Editing a minibinder against an archaeal metal-dependent transcriptional regulator

The target is a metal-dependent transcriptional regulator from a Thermoproteota archaeon.

Target sequence, possibly a single domain: MITRAMEDYLETIYWLSKEKGSAKVSDISQTMGVRLPSVSEMMKRLKDKGLVEYEPYGEVTLTEKGREVAMRIAARHELLASFFMALGVEKKIALEDACKVEHDLHPDTLKRLRTFIKFVAERSMFSKFSEYVSEEEEG

Starting binder sequence: DDDDDDDENIEMTANFILKIIRTDYYYEKEEGADKEEIREETEKILKKVFPDEDKVEIAMKVVDDFLNN

Predicted starting complex, target first:
Amino acid sequence: MITRAMEDYLETIYWLSKEKGSAKVSDISQTMGVRLPSVSEMMKRLKDKGLVEYEPYGEVTLTEKGREVAMRIAARHELLASFFMALGVEKKIALEDACKVEHDLHPDTLKRLRTFIKFVAERSMFSKFSEYVSEEEEG
Amino acid sequence: DDDDDDDENIEMTANFILKIIRTDYYYEKEEGADKEEIREETEKILKKVFPDEDKVEIAMKVVDDFLNN
């Protein structure tokens, strides 16, 4: 069973690996605001589940299975951030809020939100919404 | 007013359709996403949204840049 905490670590490892080429326990600790012993304990648990490769004093790497889980989480965040930006939210705020929403909302709510985003996108209505917002601010 | 299908609108639409299709694949499949399947499904939808072949070409440049990045 993969818990929310495990998913957060996997996503963090994924982004660190893309950004820095590797994920060190110290980098994970700093990024997540979690003490080093707790990070090390989680890495052992993720290794036992076949999601990471980890050696003491070494770097953490995602297995193929771990990378697939992490990519699913990351893809969801990118979609939501893009949606918030299309609503007029600044990029930095949109990225922060997308992370919060993905972690806190029920999966059913997120699924229906994605369906709504699809409905709007297929009808090219994001630009019409931007126009509507501009008119409301002028009026 | 401005053209509803200018390049920026086409590119934004392409970006969203691509990300939606990719997300659906990640939610529905236990295996990894197939880039070629994602590309094909995205193009099918974009051809329905933009019947003009020139607009689909603009949209698919965005899709291919994203998938190859």

Every structure and binding outcome here is predicted by computation, not measured.

Mutant 1 applies Y26W and F50A to the starting binder, the first reference. Tyr26, on its first helix, rests against the target's Arg72 and Ala75, while Phe50, in a loop, grazes the target's Ser124. What happens?

Result: The modelled interface deteriorates, and the reference stays. No reliable pose emerges, so contacts cannot explain the loss. Tryptophan may be too bulky, or removing the phenylalanine ring may loosen the binder's fold.

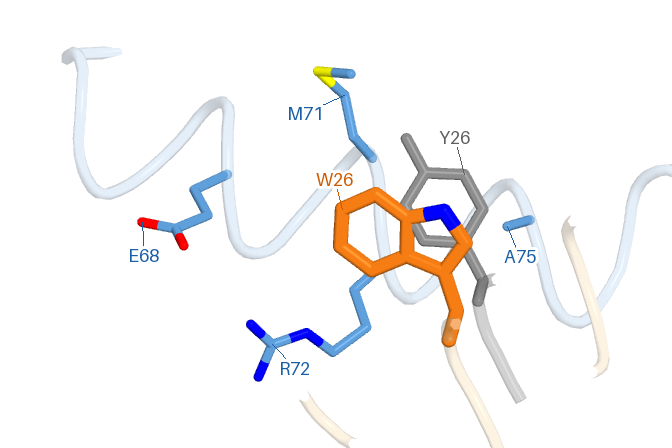
Y26W beside target Met71, Arg72 and Ala75, with the old side chain gray, the new one orange and target residues blue. In every panel, a dashed line is a polar contact in that particular model; only those that persist from model to model count as bonds in the text.

Mutant 2 combines N9E, I20V and N69Q. On the first helix, Asn9 hydrogen-bonds to the target's Ser127, and Ile20 lies against its Leu79, Ile117 and Lys118. The binder's terminal Asn69 has no steady partner. How does it compare?

Result: The modelled interaction gets stronger, and all three edits enter the reference. Glu9 and Val20 keep their predecessors' partners, Gln69 brushes the target's Lys18, and the binder's Thr23 now meets target Arg76. These small changes do not reveal which edit helps.

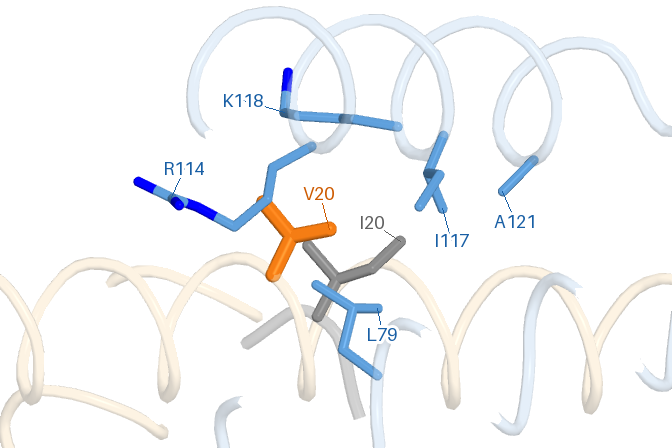
I20V with target Leu79, Ile117 and Lys118.

Mutant 3 carries F16L and D24E, both on the first helix. Phe16 sits among the target's Leu79, Ser82, Phe83, Ala86, Ile117, Ala121 and Phe126, and Asp24 forms a salt bridge with its Arg114. What is the effect?

Result: The pair is predicted to boost binding and is carried forward. Leu16 gives up target Leu79 and Phe83, and Glu24 only skims Arg114. The binder's hydrogen bond to target Ser82 passes from Lys19 to Asn15, while binder Ile17 and Tyr27 gain contact with target Ala121 and Arg72, respectively. A smaller hydrophobic residue may let the helix settle better, though neither edit is tested alone.

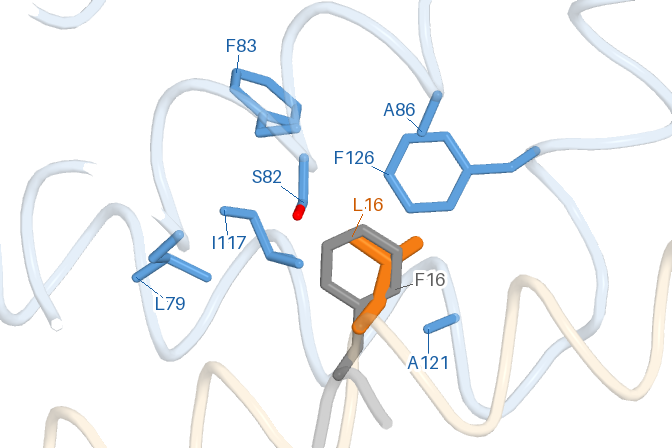
F16L among target Leu79, Ser82, Phe83, Ala86, Ile117, Ala121 and Phe126.

Mutant 4 makes D5L and F66Y. Asp5, near the binder's N-terminus, has no lasting target contact, and Phe66, on the third helix, leans on the target's Glu78. What follows?

Result: The modelled interface is about as good as before, so neither edit is kept. The Tyr66 hydroxyl hydrogen-bonds to target Glu78, and Leu5 grazes target Ser124. The new bond may do little more than replace one to water.

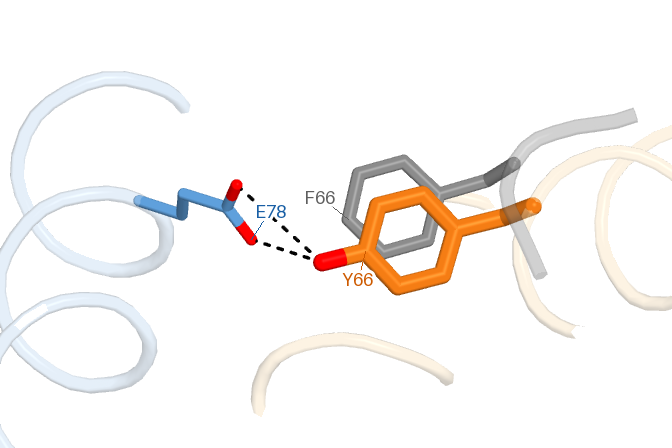
F66Y next to target Glu78.

Mutant 5 pairs N15K with K19R on the first helix. Asn15 hydrogen-bonds to the target's Ser82, and Lys19 lies along its Glu78 and Leu79. How does it fare?

Result: The modelled interaction gets weaker, and the reference stands. Lys15 finds no stable partner, while Arg19 keeps the lysine's contacts and takes over the bond to target Ser82. The binder's Leu16 loses target Ala86 and Ala121, so the longer side chains may disturb how the helix sits.

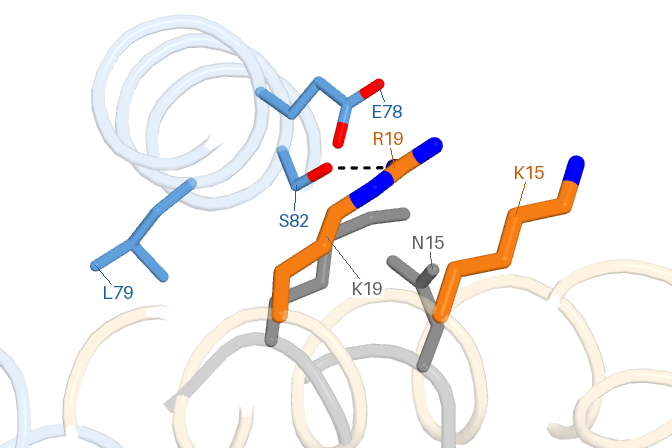
K19R and N15K with target Glu78, Leu79 and Ser82.

Mutant 6 contains E9S, Y26F and F66W. Glu9 hydrogen-bonds to the target's Ser124 and Ser127, Tyr26 covers its Met71, Arg72 and Ala75, and Phe66 touches its Glu78. What do these edits do?

Result: They are predicted to diminish binding sharply and are dropped. Phe26 keeps the tyrosine's partners, but Ser9 scarcely reaches target Ser127 and Trp66 has no steady contact. Weakened hold at positions 9 and 66 is a plausible cause, though the edits cannot be separated.

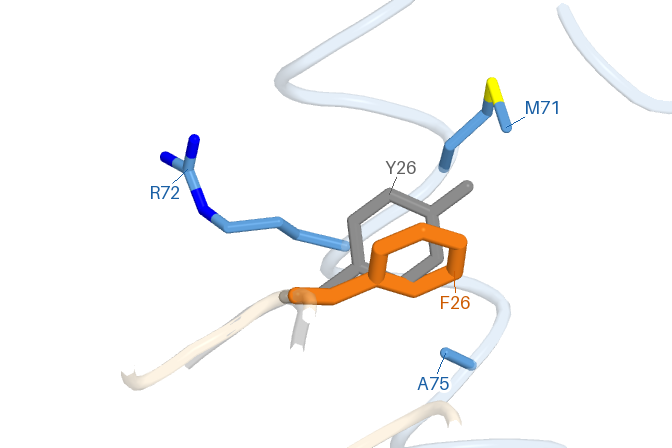
Y26F against target Met71, Arg72 and Ala75.

Mutant 7 introduces E9D and V49I. Glu9 bonds to the target's Ser124 and Ser127, and Val49, on the second helix, touches its Glu122. Where does this leave the design?

Result: Predicted binding holds roughly level, and the reference is unchanged. The shorter Asp9 loses the hydrogen bonds, while Ile49 adds target Ala121, which the binder's Leu16 gives up. Either those bonds are dispensable or the isoleucine offsets their loss.

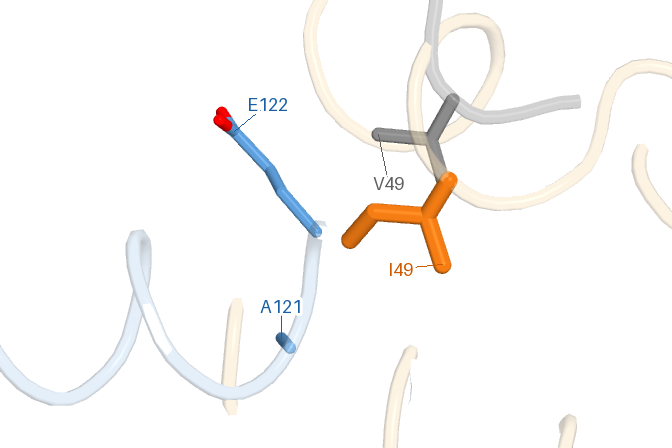
V49I beside target Ala121 and Glu122.

Mutant 8 places T23R and Y27D on the first helix. Thr23 hydrogen-bonds to the backbone of target Ala75 and contacts Leu79 and Arg114. Tyr27 lies against target Arg72, Arg76 and Leu110, hydrogen-bonding to the Arg72 backbone and to Arg76. What is the outcome?

Result: The modelled interface deteriorates, and both edits are discarded. Arg23 forms a salt bridge with target Glu102 but sits near the like-charged Arg114, which Asp27 pairs with. The new bridges probably cannot repay that repulsion and the loss of the tyrosine's broad contact.

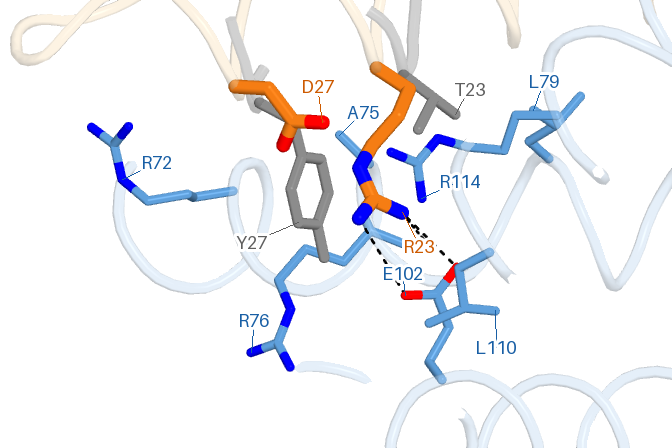
T23R and Y27D with target Arg72, Ala75, Arg76, Leu79, Glu102, Leu110 and Arg114.

Mutant 9 has R22L and E28L, again on the first helix. Arg22 touches the target's Ala75 and forms a salt bridge with its Glu78, while Glu28 forms one with its Arg114. How does the interaction respond?

Result: The modelled interaction gets much weaker, so the reference remains. Leu22 still touches target Ala75, but both bridges vanish, Leu28 has no steady partner and the binder shifts. The charge pairs likely help hold the helix in register.

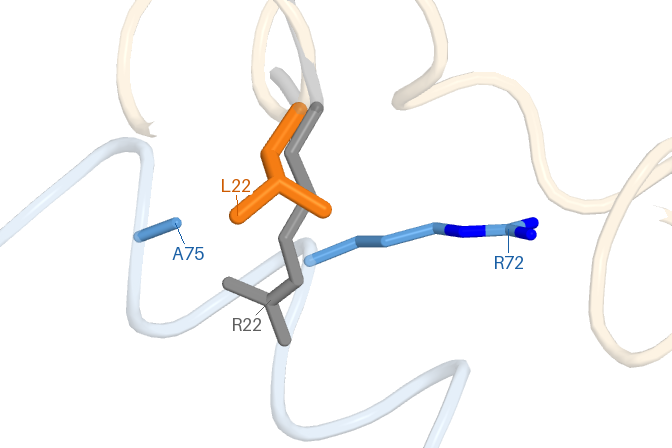
R22L near target Arg72 and Ala75, with the old binder laid onto the new pose.

Mutant 10 joins E9K to R22W. Glu9 bonds to the target's Ser124 and Ser127, and Arg22 meets its Ala75 and Glu78. What comes of this?

Result: This combination is predicted to diminish binding and is set aside. Lys9 loses steady contact, and Trp22 keeps only target Ala75. The binder's Lys19 now pairs with target Glu78, which may partly cover for the missing arginine.

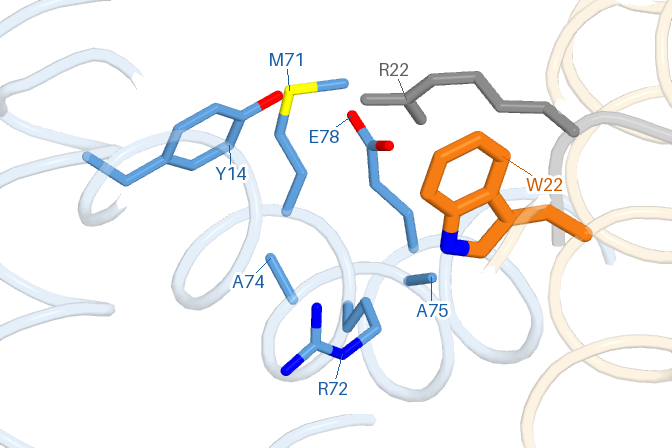
R22W with target Met71, Ala75 and Glu78.

Mutant 11 brings together D5G, K19R and V49L. Asp5 lacks a steady partner, Lys19 lies on the target's Glu78 and Leu79, and Val49 touches its Glu122. What is predicted?

Result: The modelled interface deteriorates, and nothing is carried forward. The edited positions keep the same contacts, but the binder's Ile17, Arg22 and Ile45 lose their packing against target Ala121, Ala75 and Glu122, respectively. K19R also appears in mutant 5, making it a suspect without proving it responsible.

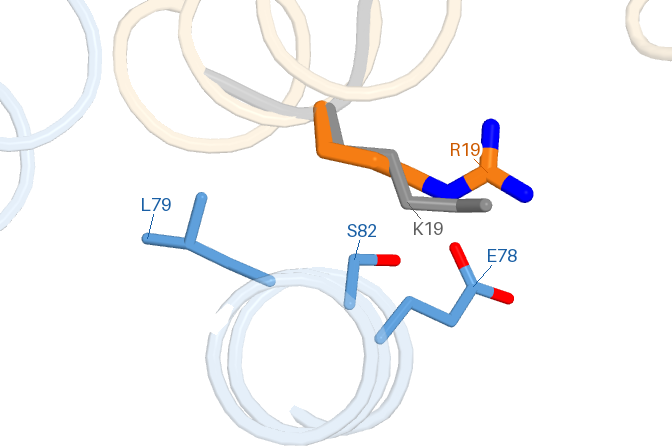
K19R near target Glu78, Leu79 and Ser82.

Mutant 12 consists of E9W and I17E. Glu9 bonds to the target's Ser124 and Ser127, while Ile17, on the first helix, sits against its Lys118 and Ala121. How does it perform?

Result: Predicted binding falls steeply, leaving the reference in place. The pose is too uncertain to read contacts from. Glutamate may be costly to bury against target Ala121, and tryptophan may suit the polar serines poorly.

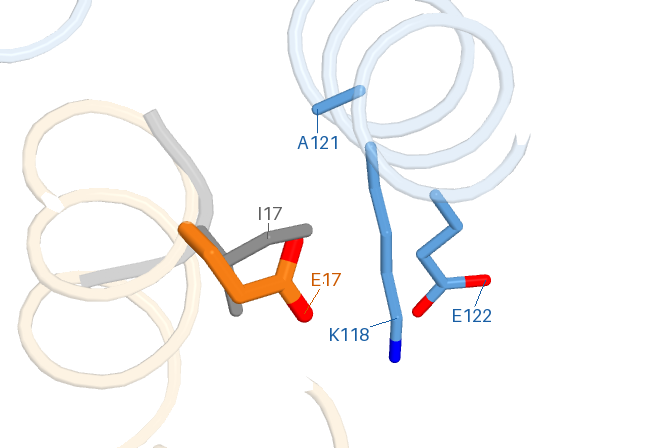
I17E with target Lys118, Ala121 and Glu122.

Mutant 13 makes I17V, R22G and E24D. Ile17 contacts the target's Lys118 and Ala121, Arg22 its Ala75 and Glu78, and Glu24 just reaches its Arg114. What do the models show?

Result: The modelled interaction gets far weaker, and the edits are rejected. With no dependable pose, any cause is conjecture. Glycine cannot form the salt bridge and tends to destabilize helices, while valine offers less hydrophobic surface than isoleucine.

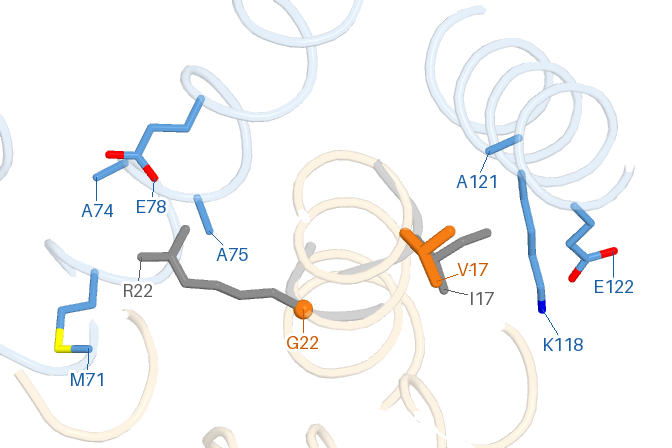
R22G and I17V with target Ala75, Glu78, Lys118 and Ala121.

Mutant 14 combines Y26L and F66Y. Tyr26 covers the target's Met71, Arg72 and Ala75, and Phe66 rests on its Glu78. What happens?

Result: The modelled interface improves, and this becomes the reference. Leu26 keeps target Met71 and Arg72 but not Ala75, and its backbone hydrogen-bonds to Arg72. Tyr66 hydrogen-bonds to target Glu78. Because F66Y brings no net gain in mutant 4, the compact leucine is the likelier contributor, although the edits may cooperate.

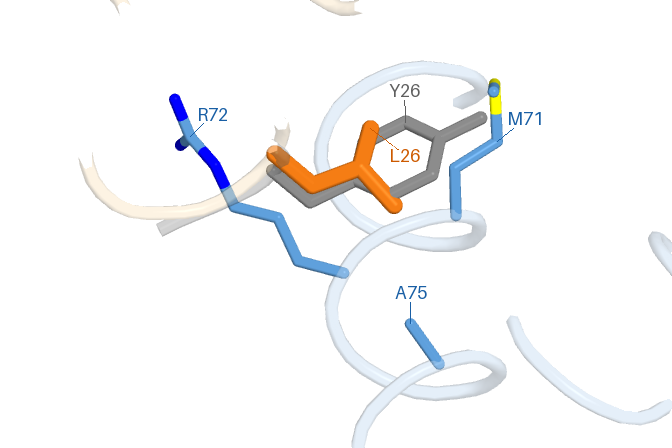
Y26L against target Met71, Arg72 and Ala75.

Mutant 15 pairs D5L with V49I. Asp5 has no stable target contact, and Val49 touches the target's Glu122. How does it compare?

Result: The modelled interaction is essentially unchanged, and the reference is retained. Leu5 finds no steady partner. As in mutant 7, Ile49 gains target Ala121 while the binder's Leu16 loses it, suggesting that packing is merely redistributed.

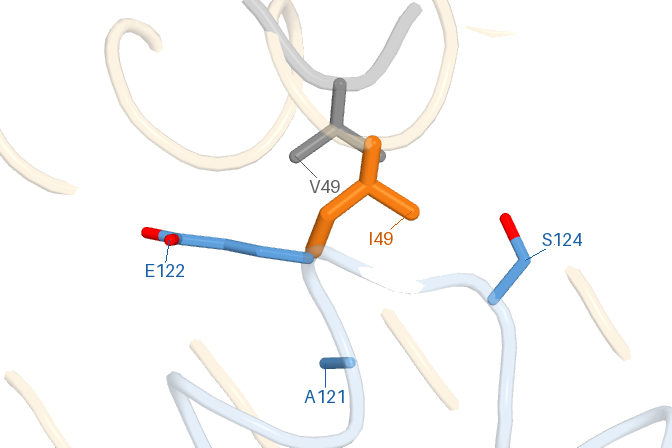
V49I with target Ala121, Glu122 and Ser124.

Mutant 16 carries Y25I on the first helix and D54K on the third. Neither Tyr25 nor Asp54 has a steady target contact. What is the effect?

Result: The edits are predicted to diminish binding and are not kept. Neither new residue engages the target, though the binder's Tyr27 loses target Leu110. The contacts explain little, and an effect on the binder's own fold is possible.

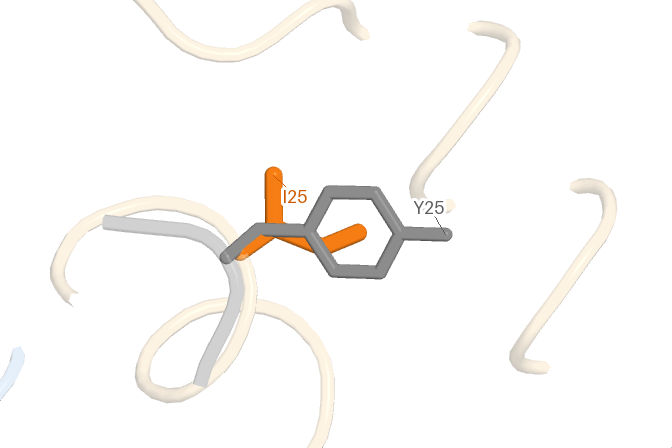
Y25I, with no target residue close enough to be drawn.

The best design overall is mutant 14, carrying N9E, F16L, I20V, D24E, Y26L, F66Y and N69Q. Its modelled interface is confident and far better than the starting one.

Final binder sequence: DDDDDDDEEIEMTANLILKVIRTEYLYEKEEGADKEEIREETEKILKKVFPDEDKVEIAMKVVDDYLNQ

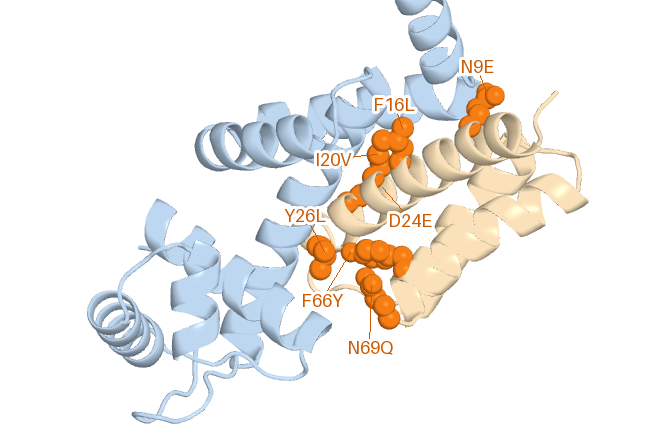
The final complex, with the target pale blue, the binder pale orange and side chains that differ from the start as orange spheres.

Against this target, the predictions favor a first helix with a hydrophobic face of moderate bulk. The binder's Met12, Leu16, Ile17 and Val20 cover the patch around target Ala86, Ile117, Ala121 and Phe126. Farther along, a small Thr23 fits by target Leu79 and Arg114, Leu26 meets Met71 and Arg72, and the Tyr27 ring lies against Arg72 and Leu110. From the second helix, the binder's aliphatic Ile45 and Val49 rest on target Glu122.

Around this core, the predictions favor matched polar partners: binder Arg22, Lys19 and Tyr66 at target Glu78, binder Glu28 at target Arg114, binder Asn15 at target Ser82, and an acidic residue at position 9 near target Ser127. They disfavor designs that remove Arg22, put arginine at 19 or 23, charge position 17, replace Tyr27 with aspartate or introduce tryptophan at the positions tried. Since every mutant combines edits, these preferences are inferences, and extra contacts or salt bridges alone do not ensure stronger predicted binding.